# Fitting a helical minibinder to a lipocalin's strands and loops

How do you cover a patch of greasy side chains without stranding the polar groups mixed in with them? That is the problem on this lipocalin family protein from Bacteroidota, where aromatic and aliphatic residues on the strands lie beside loops with exposed backbone. The binder is a 64-residue helical miniprotein.

Target: MKKLMCLLSIAILTGAGCSKKDKTETCPVTKESVAGSYRLVAFKMNGVDALDLTFQTCTKDDIVTLKADGTYDYTDAGVSCDPSSNSTGSWTLSGNTFTIDYFPFPLTIQSFDCSNLSGTAVYSGVNIEATFRKQ

Starting binder: MSEEMRKIMKEIYEEAEEKRASLSNEELLEWMYEKFKERMSEEDFKEFRKNSLDYMVELAKLLQ

Structure prediction before any mutation:
Amino acid sequence: MKKLMCLLSIAILTGAGCSKKDKTETCPVTKESVAGSYRLVAFKMNGVDALDLTFQTCTKDDIVTLKADGTYDYTDAGVSCDPSSNSTGSWTLSGNTFTIDYFPFPLTIQSFDCSNLSGTAVYSGVNIEATFRKQ
Amino acid sequence: MSEEMRKIMKEIYEEAEEKRASLSNEELLEWMYEKFKERMSEEDFKEFRKNSLDYMVELAKLLQ
Repeated sequence: MKKLMCLLSIAILTGAGCSKKDKTETCPVTKESVAGSYRLVAFKMNGVDALDLTFQTCTKDDIVTLKADGTYDYTDAGVSCDPSSNSTGSWTLSGNTFTIDYFPFPLTIQSFDCSNLSGTAVYSGVNIEATFRKQ
Repeated sequence: MSEEMRKIMKEIYEEAEEKRASLSNEELLEWMYEKFKERMSEEDFKEFRKNSLDYMVELAKLLQ
């Protein structure tokens, strides 16, 4: 008795996990869509996380505000670097090629999910990966 | 860059070449950074941190 053949209830597990909210947001890589205020949140050199080693706390908290007219403001937020690093400059976007006077190298944009702008570069033989997050 | 800072960087580069056979890339980059912090004067290390992109790019060339 009770061997209940096993309660084929096991079949009940099927199908329950099919629904996913796994939607990947994407936005056009255009000046109008990219415009906004950003902070650097990821930076890798040859695949190794180098964000905190490369950027001081007074630099990591800074905000880069990209304006649709091709200019940007750099705002030294939080603890200011000495001397203050507030500045203005130019940025461009042509196809997926992103330039900004803040970096001595262009970035090839790999993805933009409306909030995270990620790109790569090769600088002096080193592979760079950088992600800016819209604020 | 001061003459002392340049000398320290060269010494650490040479030591890092010997170390990289026994360390992961992440360990090597952190090891080099800690040696710069340890050996440089406070003023030289502050200047290293202020201009660190180009310095860190040079260190990253030792990564495989």

All structures and binding effects here come from computation, with nothing measured. Each step edits the best design so far, the parent, and is compared with it.

## Helix 3 and its supporting helices

Step 1 combines E26R, L29Y and L53Y, and predicted affinity decreases sharply. In the parent, binder Glu26 and Leu29 rest on target Val48 and Leu53, while the binder's own Leu53 meets target Phe43 and Pro104. The variant has no reliable pose. Tyrosines may crowd these spots, but the charge reversal could also contribute.

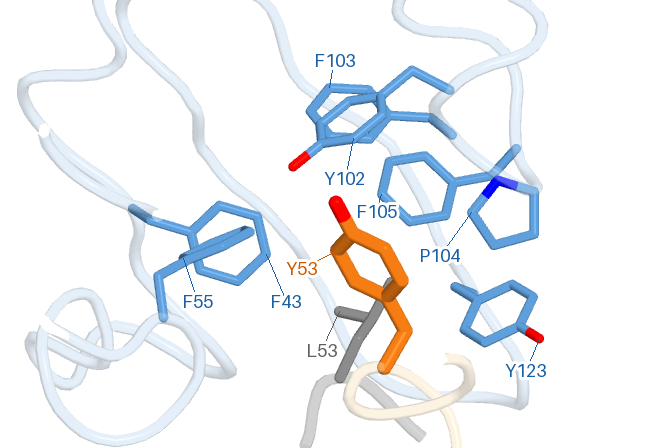
L53Y near target Phe43, Pro104 and Tyr123, with the old side chain gray, the new one orange and target residues blue. Only one of the repeated predictions is pictured each time, with dashes for its possible hydrogen bonds; the discussion ignores those that don't recur across predictions.

Step 2, S52N with L53T, ranks lower. Binder Ser52 originally hydrogen-bonds to the backbone of target Thr54, and the new contacts cannot be modelled with confidence. Threonine offers less nonpolar surface than leucine, and both new residues are poorer helix formers, so either could be responsible.

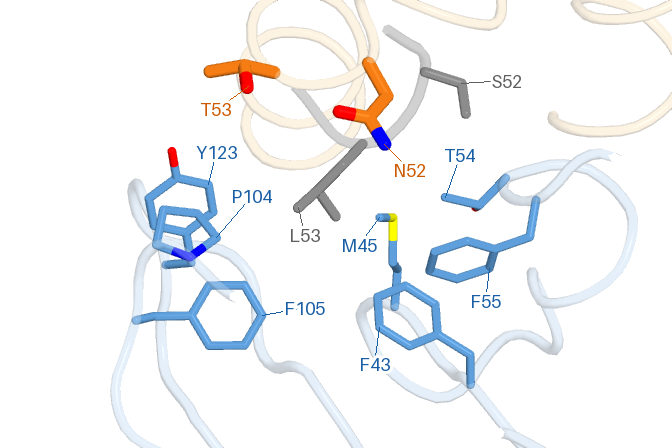
L53T and S52N overlaid on the parent's pose, near target Phe43, Thr54 and Pro104.

E14D, in step 3, is predicted to be neutral. Neither acid makes steady target contact from helix 1, and the parent is kept.

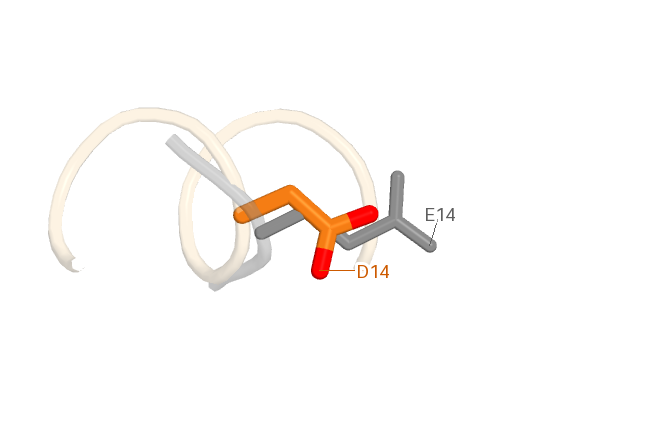
E14D, with no target residue close enough to draw.

With S52A in step 4, predicted affinity increases. Alanine gives up the hydrogen bond to target Thr54's backbone but still lies against that residue. The bond appears dispensable, and a small side chain that favors helix may suit this position better. This variant becomes the parent.

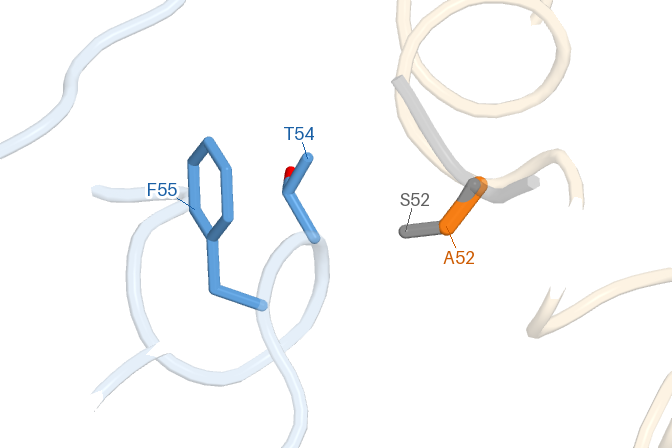
S52A beside target Thr54 and Phe55.

Step 5 introduces W31R, which is expected to reduce affinity. Neither side chain steadily touches the target, yet binder Ala52 loses target Thr54, while binder Leu29 and Leu53 pick up target Val48 and Tyr123, respectively. The tryptophan may help hold the helices in place.

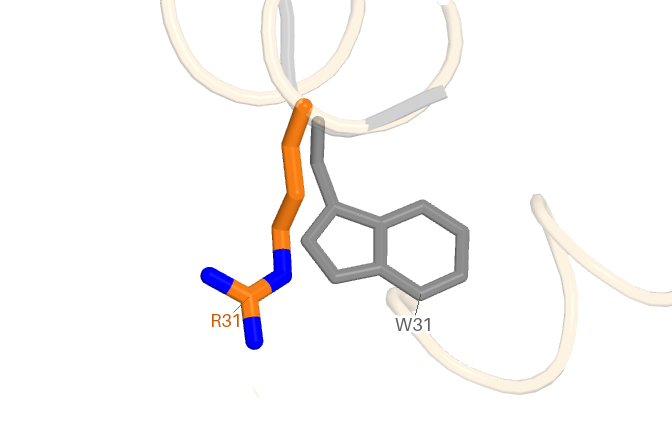
W31R, with no target residue within drawing range.

## The target loop and the neighboring strands

Predicted affinity is lower for Y33Q in step 6. The parent's Tyr33 covers target Leu53 and hydrogen-bonds to target Gln56, whereas glutamine only grazes target Asp52 and Leu53. Binder Glu26 and Leu63 also lose target Val48. The ring probably provides a nonpolar face that an amide cannot replace.

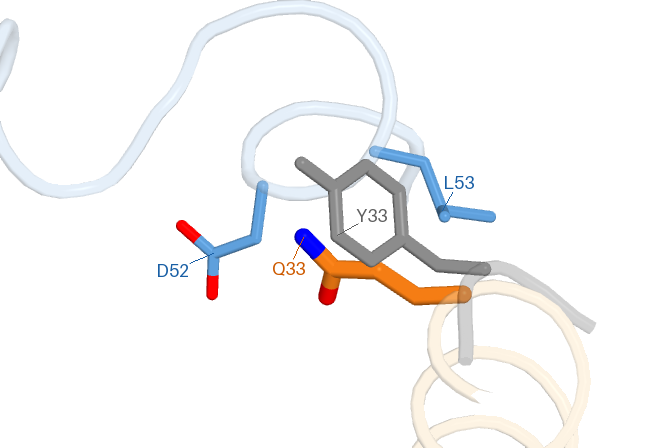
Y33Q near target Asp52 and Leu53, with the old binder overlaid on the new pose.

Step 7 pairs L53F with V57M and ranks far lower. Binder Phe53 keeps target Phe43 and Thr54, reaches Met45 and Tyr123, and loses Pro104. Binder Met57 retains valine's target partners, Met45, Tyr123 and Val126. However, binder Asp54's hydrogen bond to target Tyr123 disappears, as do the Glu26 and Leu63 contacts with target Val48. Extra bulk in the center seems to unseat the edges.

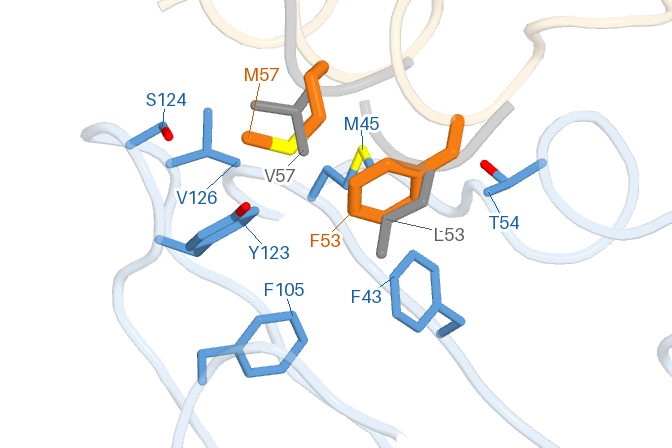
L53F and V57M among target Phe43, Met45, Tyr123 and Val126.

D54I and L63S, in step 8, are predicted to be strongly deleterious. Isoleucine cannot replace the aspartate's hydrogen bond to target Tyr123 and merely brushes target Pro104, while serine lets go of target Val48. Despite new contacts elsewhere, binder Ala52 loses target Thr54, and Ala60 loses its backbone hydrogen bond to target Asn46. Each edit removes an interaction, so the cost may be shared.

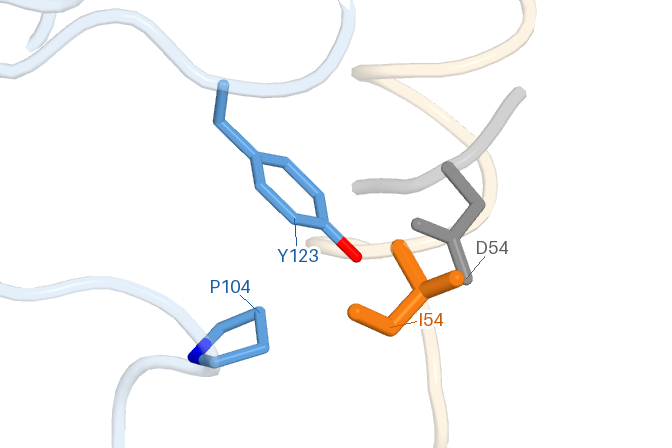
D54I near target Pro104 and Tyr123.

For L29M with A60S, step 9, predicted affinity decreases. Binder Met29 adds target Asp52 to its Leu53 contact. Ser60 stays on target Met45 and Val126, a greasy setting for a hydroxyl, but lacks the backbone bond to Asn46. The pose shifts, bringing binder Met32 and Phe36 onto target Leu53 while contacts with target Val48 and Ser124 are lost.

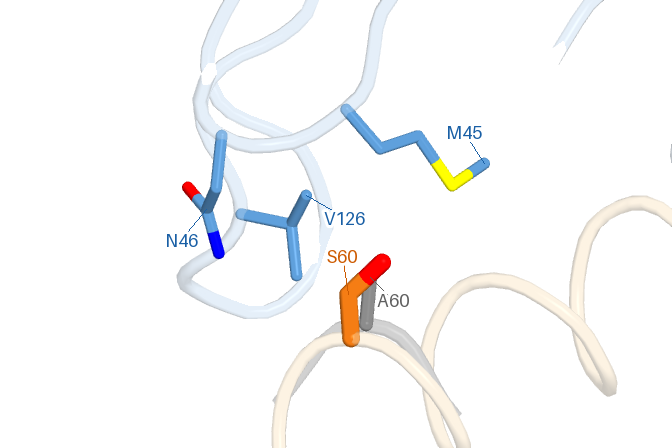
A60S beside target Met45, Asn46 and Val126.

## Rim and center of the interface

Step 10 brings L29F, A52D and K61I, and predicted affinity is much lower. The old residues contact target Leu53, Thr54 and the Ser124/Val126 pair, respectively, but the new ones cannot be placed reliably. A carboxylate pressed against the target loop could be costly, though no edit is isolated.

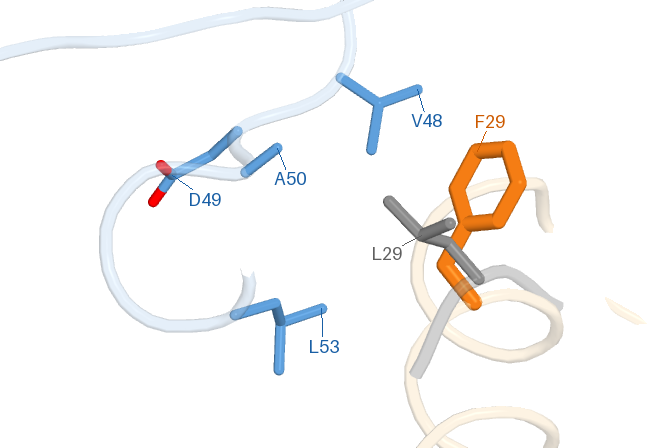
L29F overlaid on the parent's pose, near target Val48, Ala50 and Leu53.

Y33W plus K61R, in step 11, is expected to reduce affinity greatly, and the pose becomes uncertain. Both swaps look conservative, but tryptophan changes the ring's shape over target Leu53 and removes the hydroxyl available to target Gln56. Arginine puts a broader head group near target Ser124 and Val126.

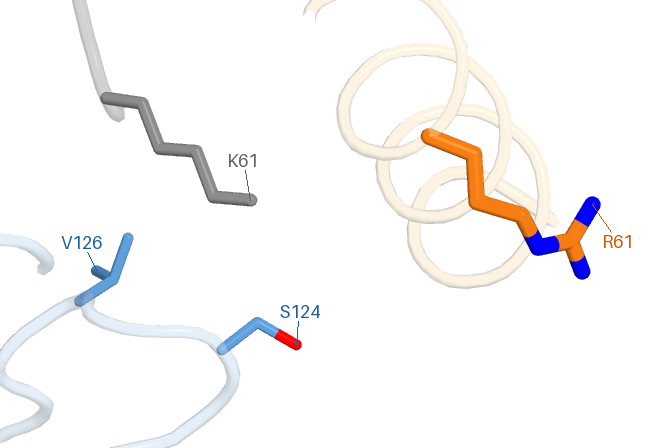
K61R overlaid on the parent's pose, beside target Ser124 and Val126.

Step 12 combines Y33W, R49L and L63Y and ranks far lower, with no dependable pose. The parent's Arg49 hydrogen-bonds to the backbone of target Leu53 and Thr54, which a leucine side chain cannot do. Tyrosine also adds bulk where binder Leu63 meets target Val48. Y33W is suspect in both this step and step 11, but is never tested alone.

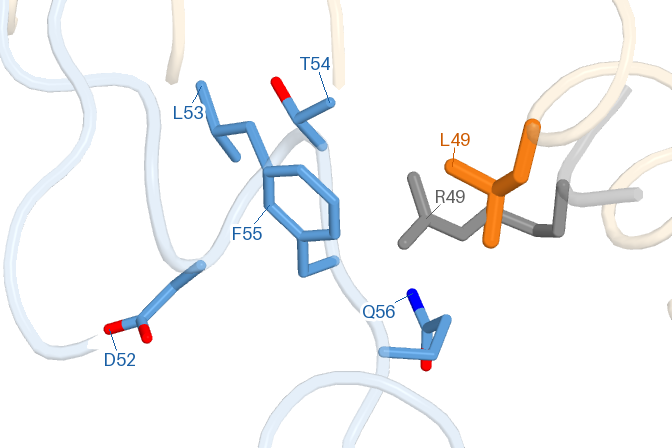
R49L overlaid on the parent's pose, along target residues Asp52 to Gln56.

Predicted affinity decreases steeply in step 13, with L53E and M56N. Binder Leu53 and Met56 together cover target Phe43, Met45, Leu53, Thr54 and Pro104. No convincing complex emerges for the variant, plausibly because burying an acid and an amide here means shedding water with little in return.

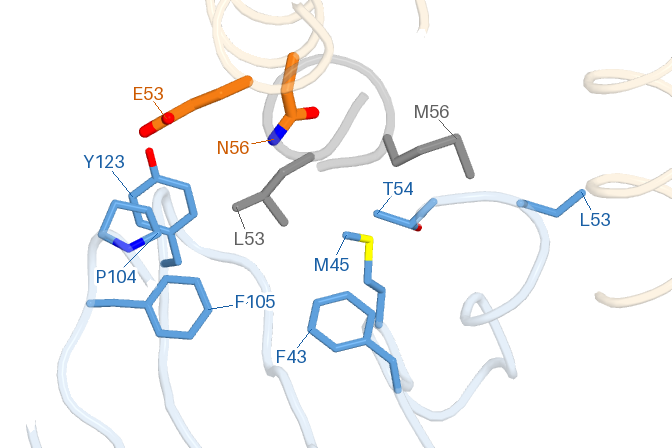
L53E and M56N overlaid on the parent's pose, near target Phe43, Met45, Leu53 and Pro104.

## Helix 2 and the surrounding scaffold

Step 14, N25P with M32Q, is predicted to be beneficial. Binder position 25 only skims target Val48 before and after, position 32 has no steady contact, and binder Ala52 and Leu53 lose target Thr54. These contacts do not explain the gain, though proline may stabilize the start of helix 2. Both edits carry forward.

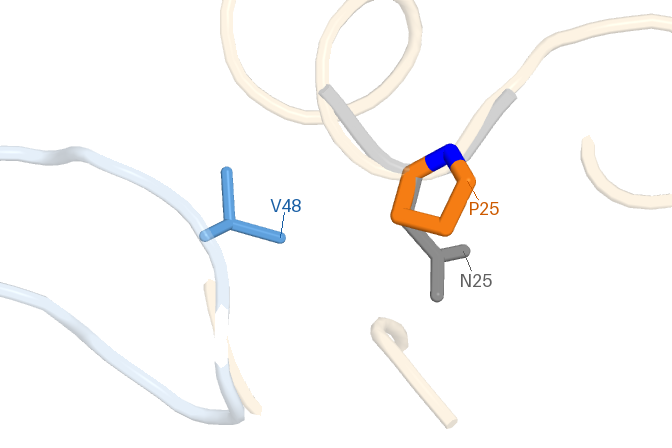
N25P near target Val48.

Predicted affinity is higher in step 15, with K19L, F36M and F45W. None of these binder positions steadily contacts the target before or after, but binder Leu53 regains target Thr54. Better packing within the binder is a possible cause, with no single edit identifiable. All three join the parent.

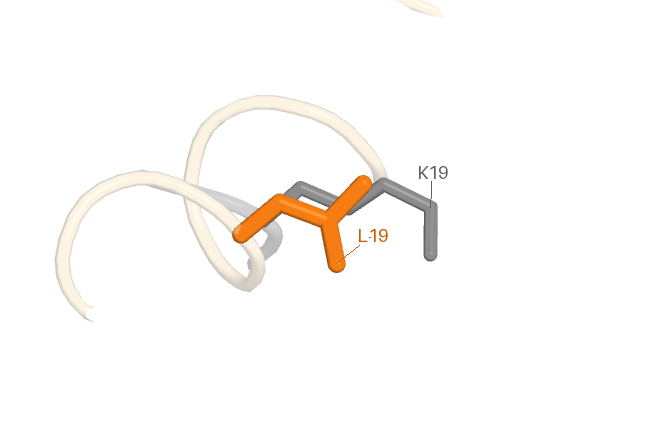
K19L, with no target residue near enough to show.

Step 16 tries Y33A and L63M, which ranks far lower and leaves the pose unresolved. Alanine removes the ring that covers target Leu53, echoing the loss with glutamine, although methionine's fit against target Val48 may also matter.

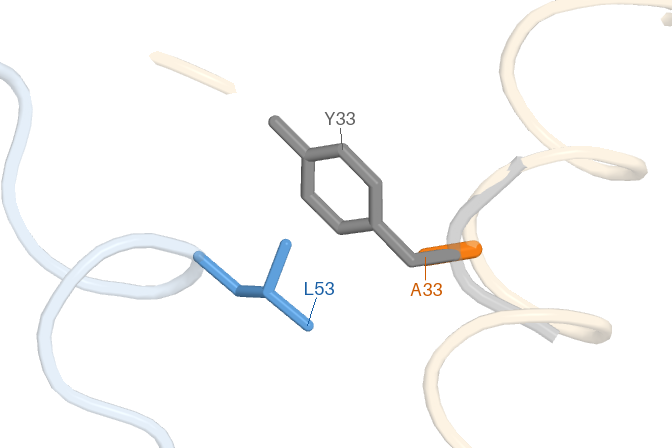
Y33A overlaid on the parent's pose, beside target Leu53.

## What this surface asks of a binder

The best design comes from step 15 and carries K19L, N25P, M32Q, F36M, F45W and S52A. Its modelled interface is confident, and its predicted affinity is far higher than the starting binder's.

Final binder: MSEEMRKIMKEIYEEAEELRASLSPEELLEWQYEKMKERMSEEDWKEFRKNALDYMVELAKLLQ

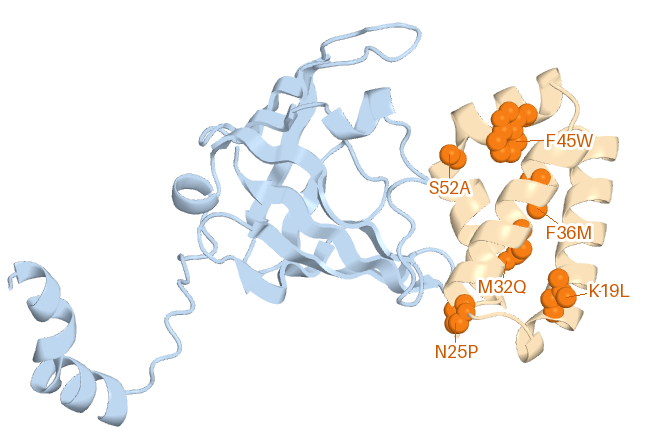
The final complex, with the target pale blue, the binder pale orange and side chains that differ from the start as orange spheres.

The predictions favor a nonpolar center of modest size on helix 3. Binder Leu53, Met56, Val57 and Ala60 cover target Phe43, Met45, Pro104, Tyr123 and Val126. Binder Leu29 and Tyr33 supply aliphatic and aromatic cover for target Leu53, while Glu26, Leu29 and Leu63 meet target Val48.

Around that center, the favored design keeps binder Arg49 donating a hydrogen bond to the target loop's backbone, Asp54 bonding to target Tyr123, Ala60's backbone bonding to target Asn46, and Lys61 lying against target Ser124. Alanine is preferred at binder position 52.

The predictions argue against enlarging the central side chains, making them polar, or replacing binder Tyr33 or Trp31, although much of that evidence comes from combined edits. The predicted gains come from leaving the main contact residues intact while adjusting the rim and the scaffold behind them.